User: The target is bacteriohemerythrin from a Pseudomonadota bacterium. Where does this minibinder sit on it?

Target sequence: MKWKEEFQHGIIWQDFQHKQLVGNINALISSVTTGNIDEKTFRKTARFVVEYCNTHFKIEEAYMKSHGYPRTNAHVAQHNEFIKELNMLLHEDSADYSEKSSVLLNNLLKLFAEHILTTDKYFAQFLIKHKLV

Starting binder: QEEEDDDEFERAMREMRRELRKLFRKLRRALRRLRRARASGSSSSSEVEEVVAKILDVVADIFDVIFEHWDAFDALLAQ

Co-folded model of the target and the binder:
Amino acid sequence: MKWKEEFQHGIIWQDFQHKQLVGNINALISSVTTGNIDEKTFRKTARFVVEYCNTHFKIEEAYMKSHGYPRTNAHVAQHNEFIKELNMLLHEDSADYSEKSSVLLNNLLKLFAEHILTTDKYFAQFLIKHKLV
Amino acid sequence: QEEEDDDEFERAMREMRRELRKLFRKLRRALRRLRRARASGSSSSSEVEEVVAKILDVVADIFDVIFEHWDAFDALLAQ
């Protein structure tokens, strides 16, 4: 999967973090399809995803609350559902990193397709339209 | 106008998610098949290669659905 400029929402920090996510999705696809999966590879991607949640989601939520974004509750609910799924995966007592990596890949692709390219795009346009960036 | 654009965006998003649900089911099945093929010990490299090609095809299809809707989302949000 390659980053396309069309994926940009026009918010510099948001676009940078989305581009980093695409890079990690591509690395995970390669690991899963080649079978080069181990604990180190899984944990590297998992660490990125945890940092993504702690920075990207929190920055967005702070902007939403500060500016009265009408869809704040719906947007935050999507963040919370992803965090719940991530925590379940990371706390699973299993050393089956092949299965864990497949679950993570599915969840990241869903996040990108169903949240980042749609819901985050709507939020970015709200900020631009109201000159909040 | 802004409320009307929001309703159209929501409808377009639901349509895209409907198409994506089918593809994500295919992806999960293909990923499971790949893990089974590698674990069987009697797996042929031909079966593993076939399933990898399927996974990549499904991922490409997911992005094709996104791209089909991307320009529509831009147009709706730019109004």
């Amino acid at each position: 999967m390659k980053w396309k400029e069309e994926f940009q929402h026009g918010i510099i920090w948001q676009d940078f973090q989305h581009k980093q996510l695409v890079g990690n999705i591509n690395a995970l696809i390669s690991s899963v399809t080649t079978g080069n999966i181990d604990e180190k590879t899984f944990r590297k991607t998992a660490r990125f995803v945890v940092e993504y949640c702690n920075t990207h989601f929190k920055i967005e939520e702070a902007y939403m609350k500060s500016h009265g974004y009408p869809r704040t509750n719906a947007h935050v609910a999507q963040h919370n559902e992803f965090i719940k799924e991530l925590n379940m995966l990371l706390h699973e007592d299993s050393a089956d990193y092949s299965e864990k990596s497949s679950v993570l890949l599915n969840n990241l692709l869903k996040l990108f397709a169903e949240h980042i390219l749609t819901t985050d795009k709507y939020f970015a346009q709200f900020l631009i339209k109201h000159k909040l960036v | 106008q802004e409320e009307e654009d929001d309703d159209e965006f929501e409808r377009a998003m639901r349509e895209m998610r409907r198409e994506l649900r089918k593809l994500f089911r295919k992806l999960r099945r293909a990923l499971r098949r790949l893990r089974r093929a590698r674990a069987s010990g009697s797996s042929s490299s031909s079966e593993v290669e076939e399933v990898v090609a399927k996974i990549l095809d499904v991922v490409a299809d997911i992005f094709d659905v996104i791209f089909e809707h991307w320009d529509a989302f831009d147009a709706l949000l730019a109004q």

Expert: Its two helices cover a mostly helical surface, including the target's stretch from S98 to Q125, its N-terminal residues, V32, T33 and the loop residue R71. All structures and outcomes here come from computation, with no affinity measured.

User: What does E10->Q do in the binder's first helix?

Expert: E10 forms a salt bridge with the target's R71. The variant ranks about level with the start, which remains the running best. Q10 still lies against R71 without the charge pairing, so that bridge seems dispensable.

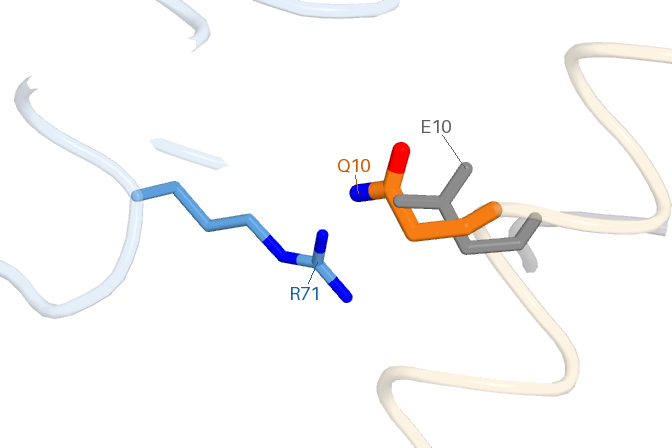
E10->Q beside the target's R71, with the old side chain gray, the new one orange and target residues blue. Here and below, any dashes link polar atoms that lie close in one sampled model; some don't hold up in repeat predictions, and the text doesn't count them.

User: What about L20->Y with L31->F, in the same helix?

Expert: L20 grazes the target's A113 and E114, and L31 rests on its S102. The modelled interface deteriorates sharply, and both mutations are dropped. No reliable pose emerges, so new contacts cannot be read. Either larger ring might crowd the interface, but their effects cannot be separated.

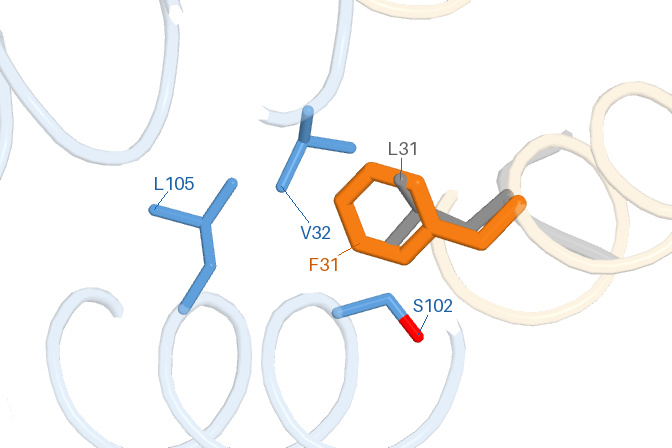
L31->F with the target's V32, S102 and L105.

User: How does R38->N with W70->A fare?

Expert: R38, in the first helix, hydrogen-bonds to the backbone of the target's V32 and T33. W70, in the second, bonds to the backbone of the target's E6 and lies against F7, H9, L117 and K121. This variant ranks worse and is set aside. N38 only brushes V32 and G35, while A70 makes no lasting contact. Shortening either side chain could explain the loss.

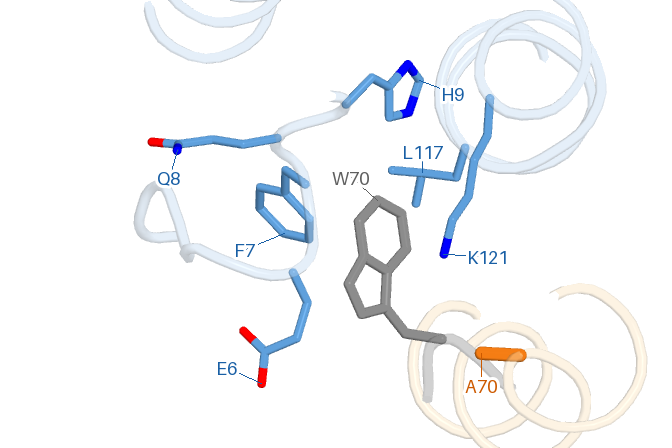
W70->A among the target's E6, F7, H9, L117 and K121.

User: And M13->R?

Expert: M13, in the first helix, leans on the target's T118. Computed binding goes up, making this the running best. R13 keeps that contact and hydrogen-bonds to the target's Q78, T118, T119 and the backbone of E114. The binder's R17 also gains a salt bridge with E114. Arginine's long reach and hydrogen-bond donors probably suit this oxygen-rich patch, where methionine offers mainly a nonpolar surface.

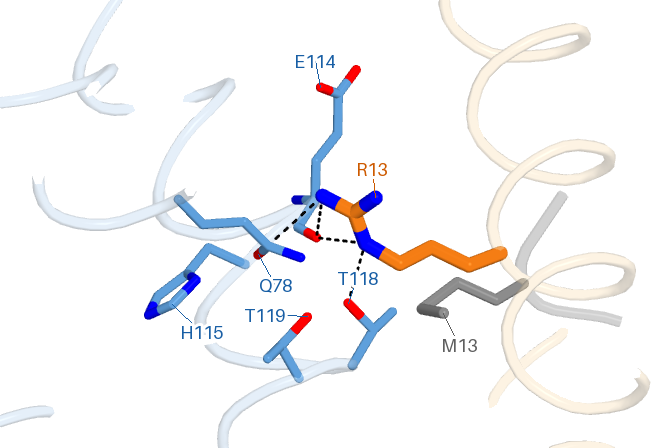
M13->R with the target's Q78, E114, T118 and T119.

User: What if the charge is reversed, with R13->E?

Expert: R13 holds the hydrogen-bond network around the target's T118. With glutamate the modelled interface deteriorates, so arginine stays. E13 touches the target's Y122 instead, and both the network and the bridge from the binder's R17 disappear. A carboxylate cannot donate those bonds and may be repelled by the target's E114.

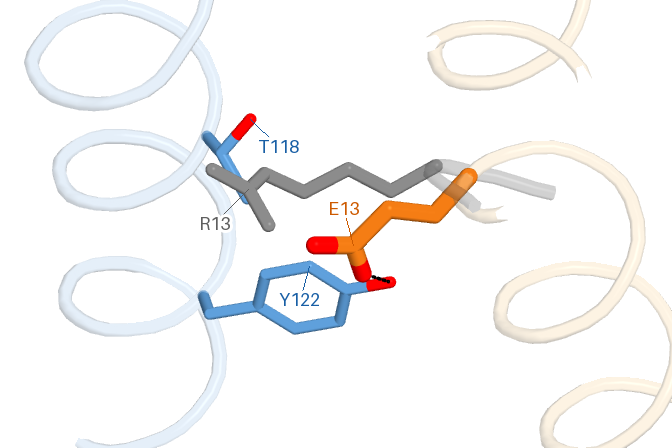
R13->E with the target's T118 and Y122, the old binder overlaid on the new pose.

User: What comes of L27->F?

Expert: L27, in the first helix, skims the target's N106 and L109. The ranking hardly moves, and leucine is retained. F27 makes fuller contact with those residues and L105, but the binder's R35 loses its hydrogen bond to the target's S102. The gain and loss may cancel.

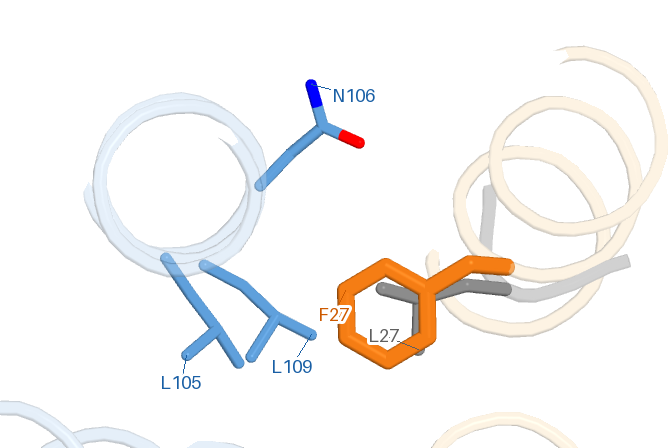
L27->F near the target's L105, N106 and L109.

User: And F67->I, in the second helix?

Expert: In the running best, F67 lies against the target's K4 and E6. Computed binding is essentially unchanged, and the mutation is not kept. I67 reaches only K4, which suggests that a smaller hydrophobic side chain is enough here.

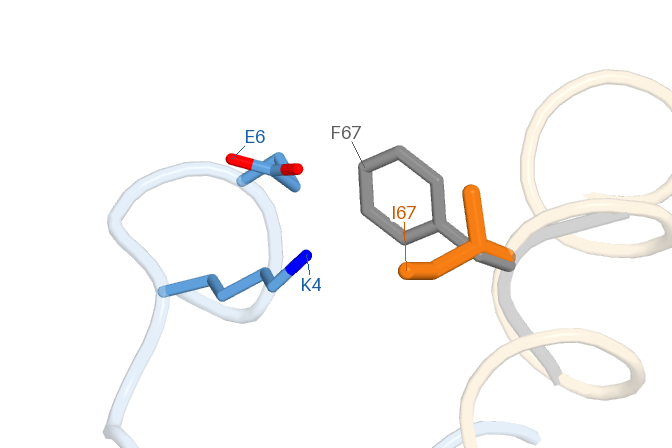
F67->I beside the target's K4 and E6.

User: Does E2->N matter?

Expert: E2, near the binder's N-terminus, makes only glancing contact with the target's H130. The variant ranks about the same, leaving the running best in place. N2 has no stable partner on the target, as might be expected of a peripheral position.

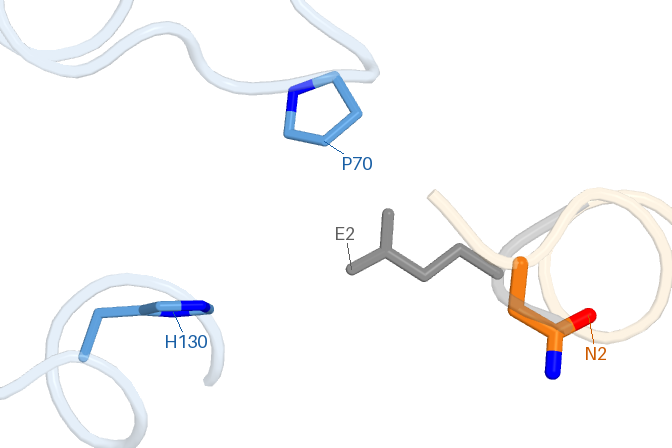
E2->N with the target's P70 and H130.

User: What happens with L31->Y?

Expert: L31 sits against the target's S102. Computed binding goes down, so leucine stays. Y31 touches more of the target, adding V32 and L105, but its neighbors rearrange: the binder's R35 leaves S98 and loses its bond to S102, while R28 and R35 find new salt bridges. The ring may disturb the local fit. That agrees with the variant containing F31, though the accompanying Y20 clouds that comparison.

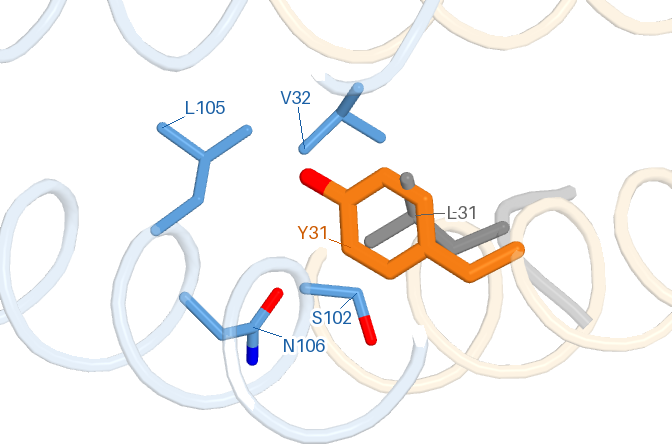
L31->Y among the target's V32, S102, L105 and N106.

User: How about R13->M together with L77->M?

Expert: R13 bonds to the target's Q78, E114, T118 and T119, and L77, late in the second helix, covers its K121, Y122 and Q125. The pair ranks far worse and is discarded. M13 retains only contact with T118, and M77 loses K121. Undoing the earlier arginine gain probably accounts for part of the drop, but L77->M is not tested alone.

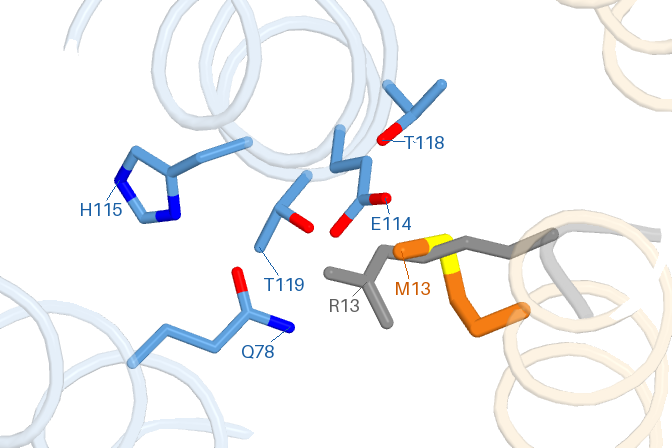
R13->M with the target's Q78, E114, T118 and T119.

User: What does D74->N do?

Expert: D74, in the second helix, forms a salt bridge with the target's K121. The modelled interface holds steady, and the running best keeps aspartate. N74 has only a faint contact with the lysine. The bridge may be worth little because water can satisfy surface charges too.

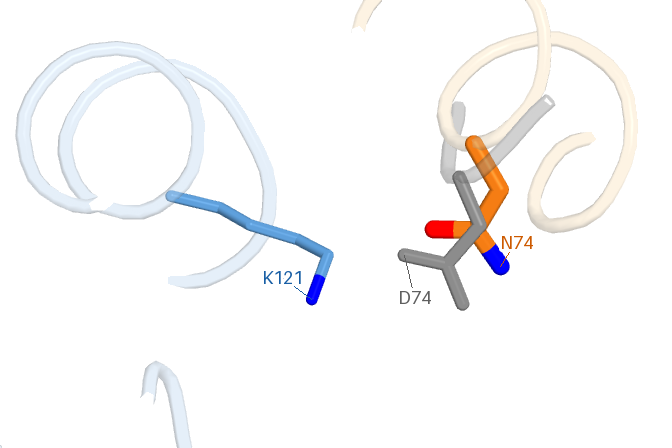
D74->N beside the target's K121.

User: And E10->P?

Expert: E10 pairs with the target's R71. Here computed binding goes down steeply, and the mutation is rejected. P10 has no sustained target contact, and the binder's R13 loses its bonds to the target's Q78, E114 and T118. Since glutamine is tolerated, the missing charge is an unlikely cause. Proline lacks the backbone NH that a helix needs, and probably distorts the segment that positions R13.

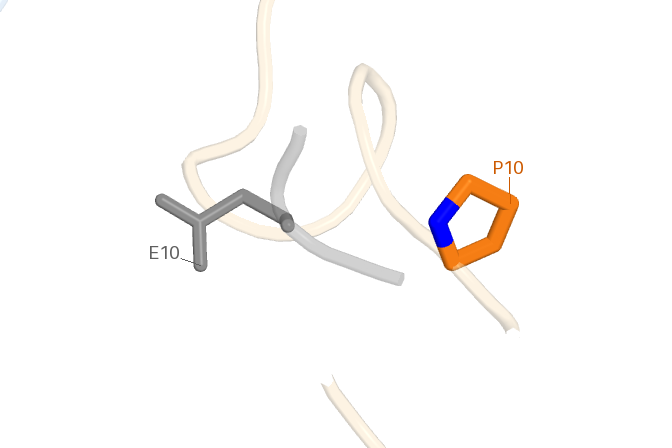
E10->P, with the old binder overlaid on the new pose and no target residue close enough to draw.

User: What about D6->E with F9->W, early in the first helix?

Expert: D6 forms a salt bridge with the target's R71 and a hydrogen bond with its Y122, while F9 lies against T118 and Y122. The modelled interface improves, and both mutations join R13 in the running best. The binder's E6 makes no consistent contact, whereas W9 keeps phenylalanine's partners and extends to R71. The broader indole ring may cover this patch better, but neither mutation can take the credit alone.

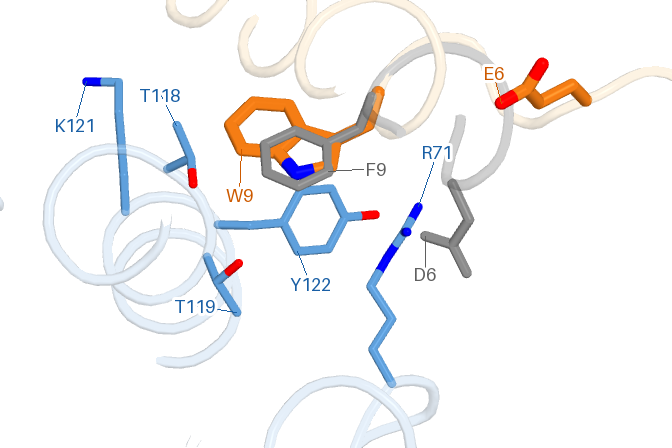
F9->W and D6->E with the target's R71, T118, K121 and Y122.

User: With those in place, what does E10->F do?

Expert: E10 still has its salt bridge to the target's R71. The variant ranks worse, so glutamate remains. F10 rests against R71 without pairing with its charge. Glutamine gives up the bridge harmlessly in the earlier background, so the trouble may be a bulky nonpolar ring in a polar spot, now next to the binder's W9.

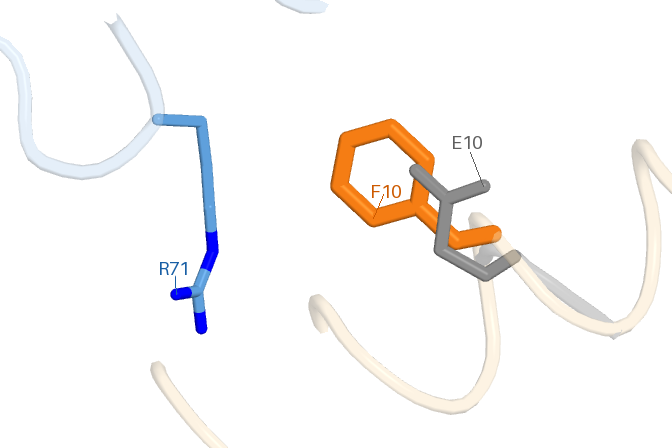
E10->F beside the target's R71.

User: What is the effect of I66->V?

Expert: I66, in the second helix, contacts the target's A113 and L117. Computed binding goes up, and valine enters the running best. V66 keeps both partners, while the binder's V59 now reaches the target's L109, and its F63 gains A113 but loses F7. Removing one carbon may let this helix settle more snugly against the hydrophobic patch.

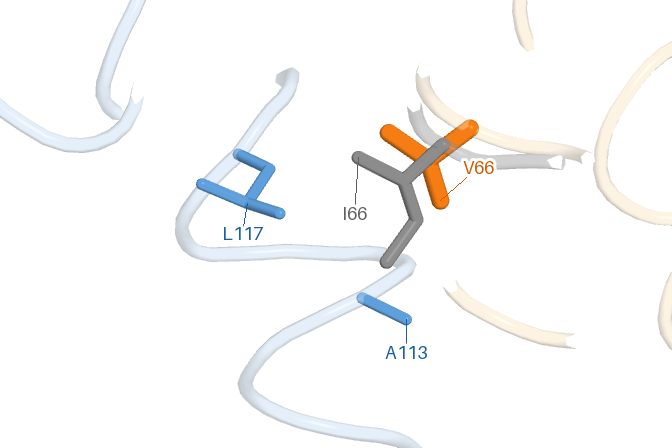
I66->V with the target's A113 and L117.

User: And F24->V?

Expert: F24, in the first helix, lies across the target's L109 and K110. The modelled interface deteriorates markedly, so phenylalanine stays. V24 just brushes the target's N106 and K110, and the binder's R28 and F63 lose contact with N106 and A113, respectively. Valine seems too short to cover L109, and new salt bridges elsewhere do not compensate.

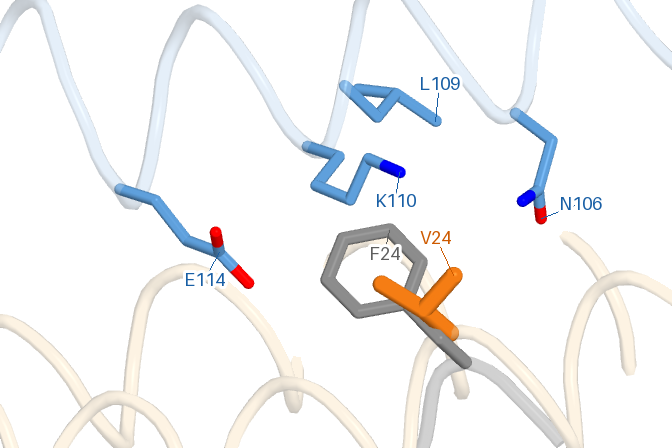
F24->V among the target's N106, L109, K110 and E114.

User: How does A39->R turn out?

Expert: A39, late in the first helix, has no regular contact with the target. The ranking is practically unchanged, and alanine is kept. R39 grazes the target's D96 without forming a salt bridge, so the opposite charges appear to add little.

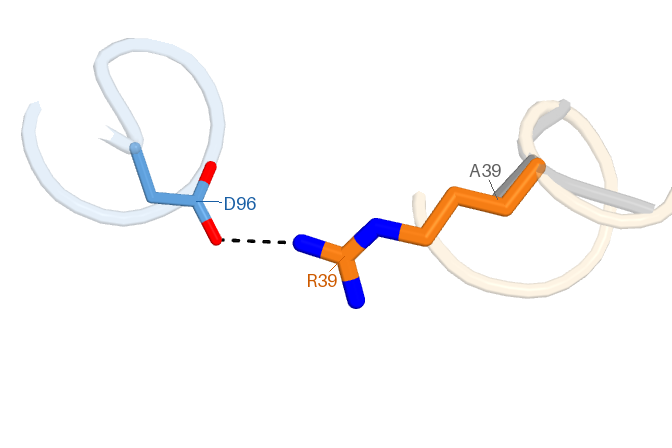
A39->R near the target's D96.

User: Which design is best overall?

Expert: The one carrying D6->E, F9->W, M13->R and I66->V. It ranks far better than the start, and its interface is predicted with confidence.

Final binder: QEEEDEDEWERARREMRRELRKLFRKLRRALRRLRRARASGSSSSSEVEEVVAKILDVVADIFDVVFEHWDAFDALLAQ

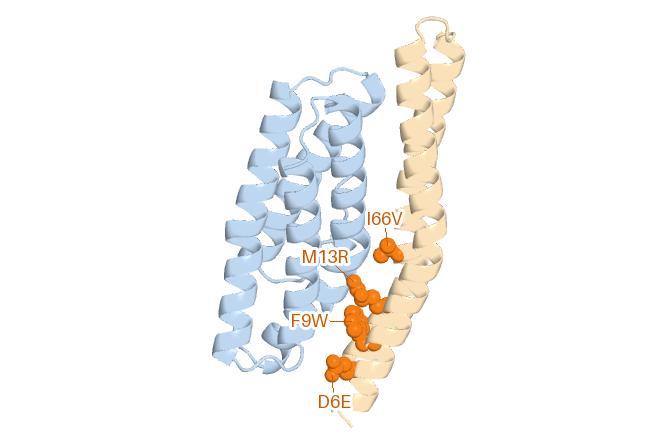
The whole final complex, with the target pale blue, the binder pale orange and side chains that differ from the start as orange spheres.

User: What does this target want from a binder?

Expert: The predictions favor arginine at binder position 13, donating hydrogen bonds around the target's Q78, E114, T118 and T119, and phenylalanine at 24, covering its L109 and K110. Along the target's hydrophobic strip from L109 to L117, they favor compact valine at binder position 66, alongside F63. The binder's W9, over the target's R71, T118 and Y122, is favored in combination with the binder's E6. Its R38, W70 and L77 also look worth keeping, though each is changed only as part of a pair.

The salt bridges from binder positions 10 and 74 seem optional, and positions 2, 27, 39 and 67 tolerate the substitutions tried. The predictions argue against proline or phenylalanine at 10, glutamate at 13, valine at 24, and a bulky ring in place of leucine at 31, even one that touches more of the target.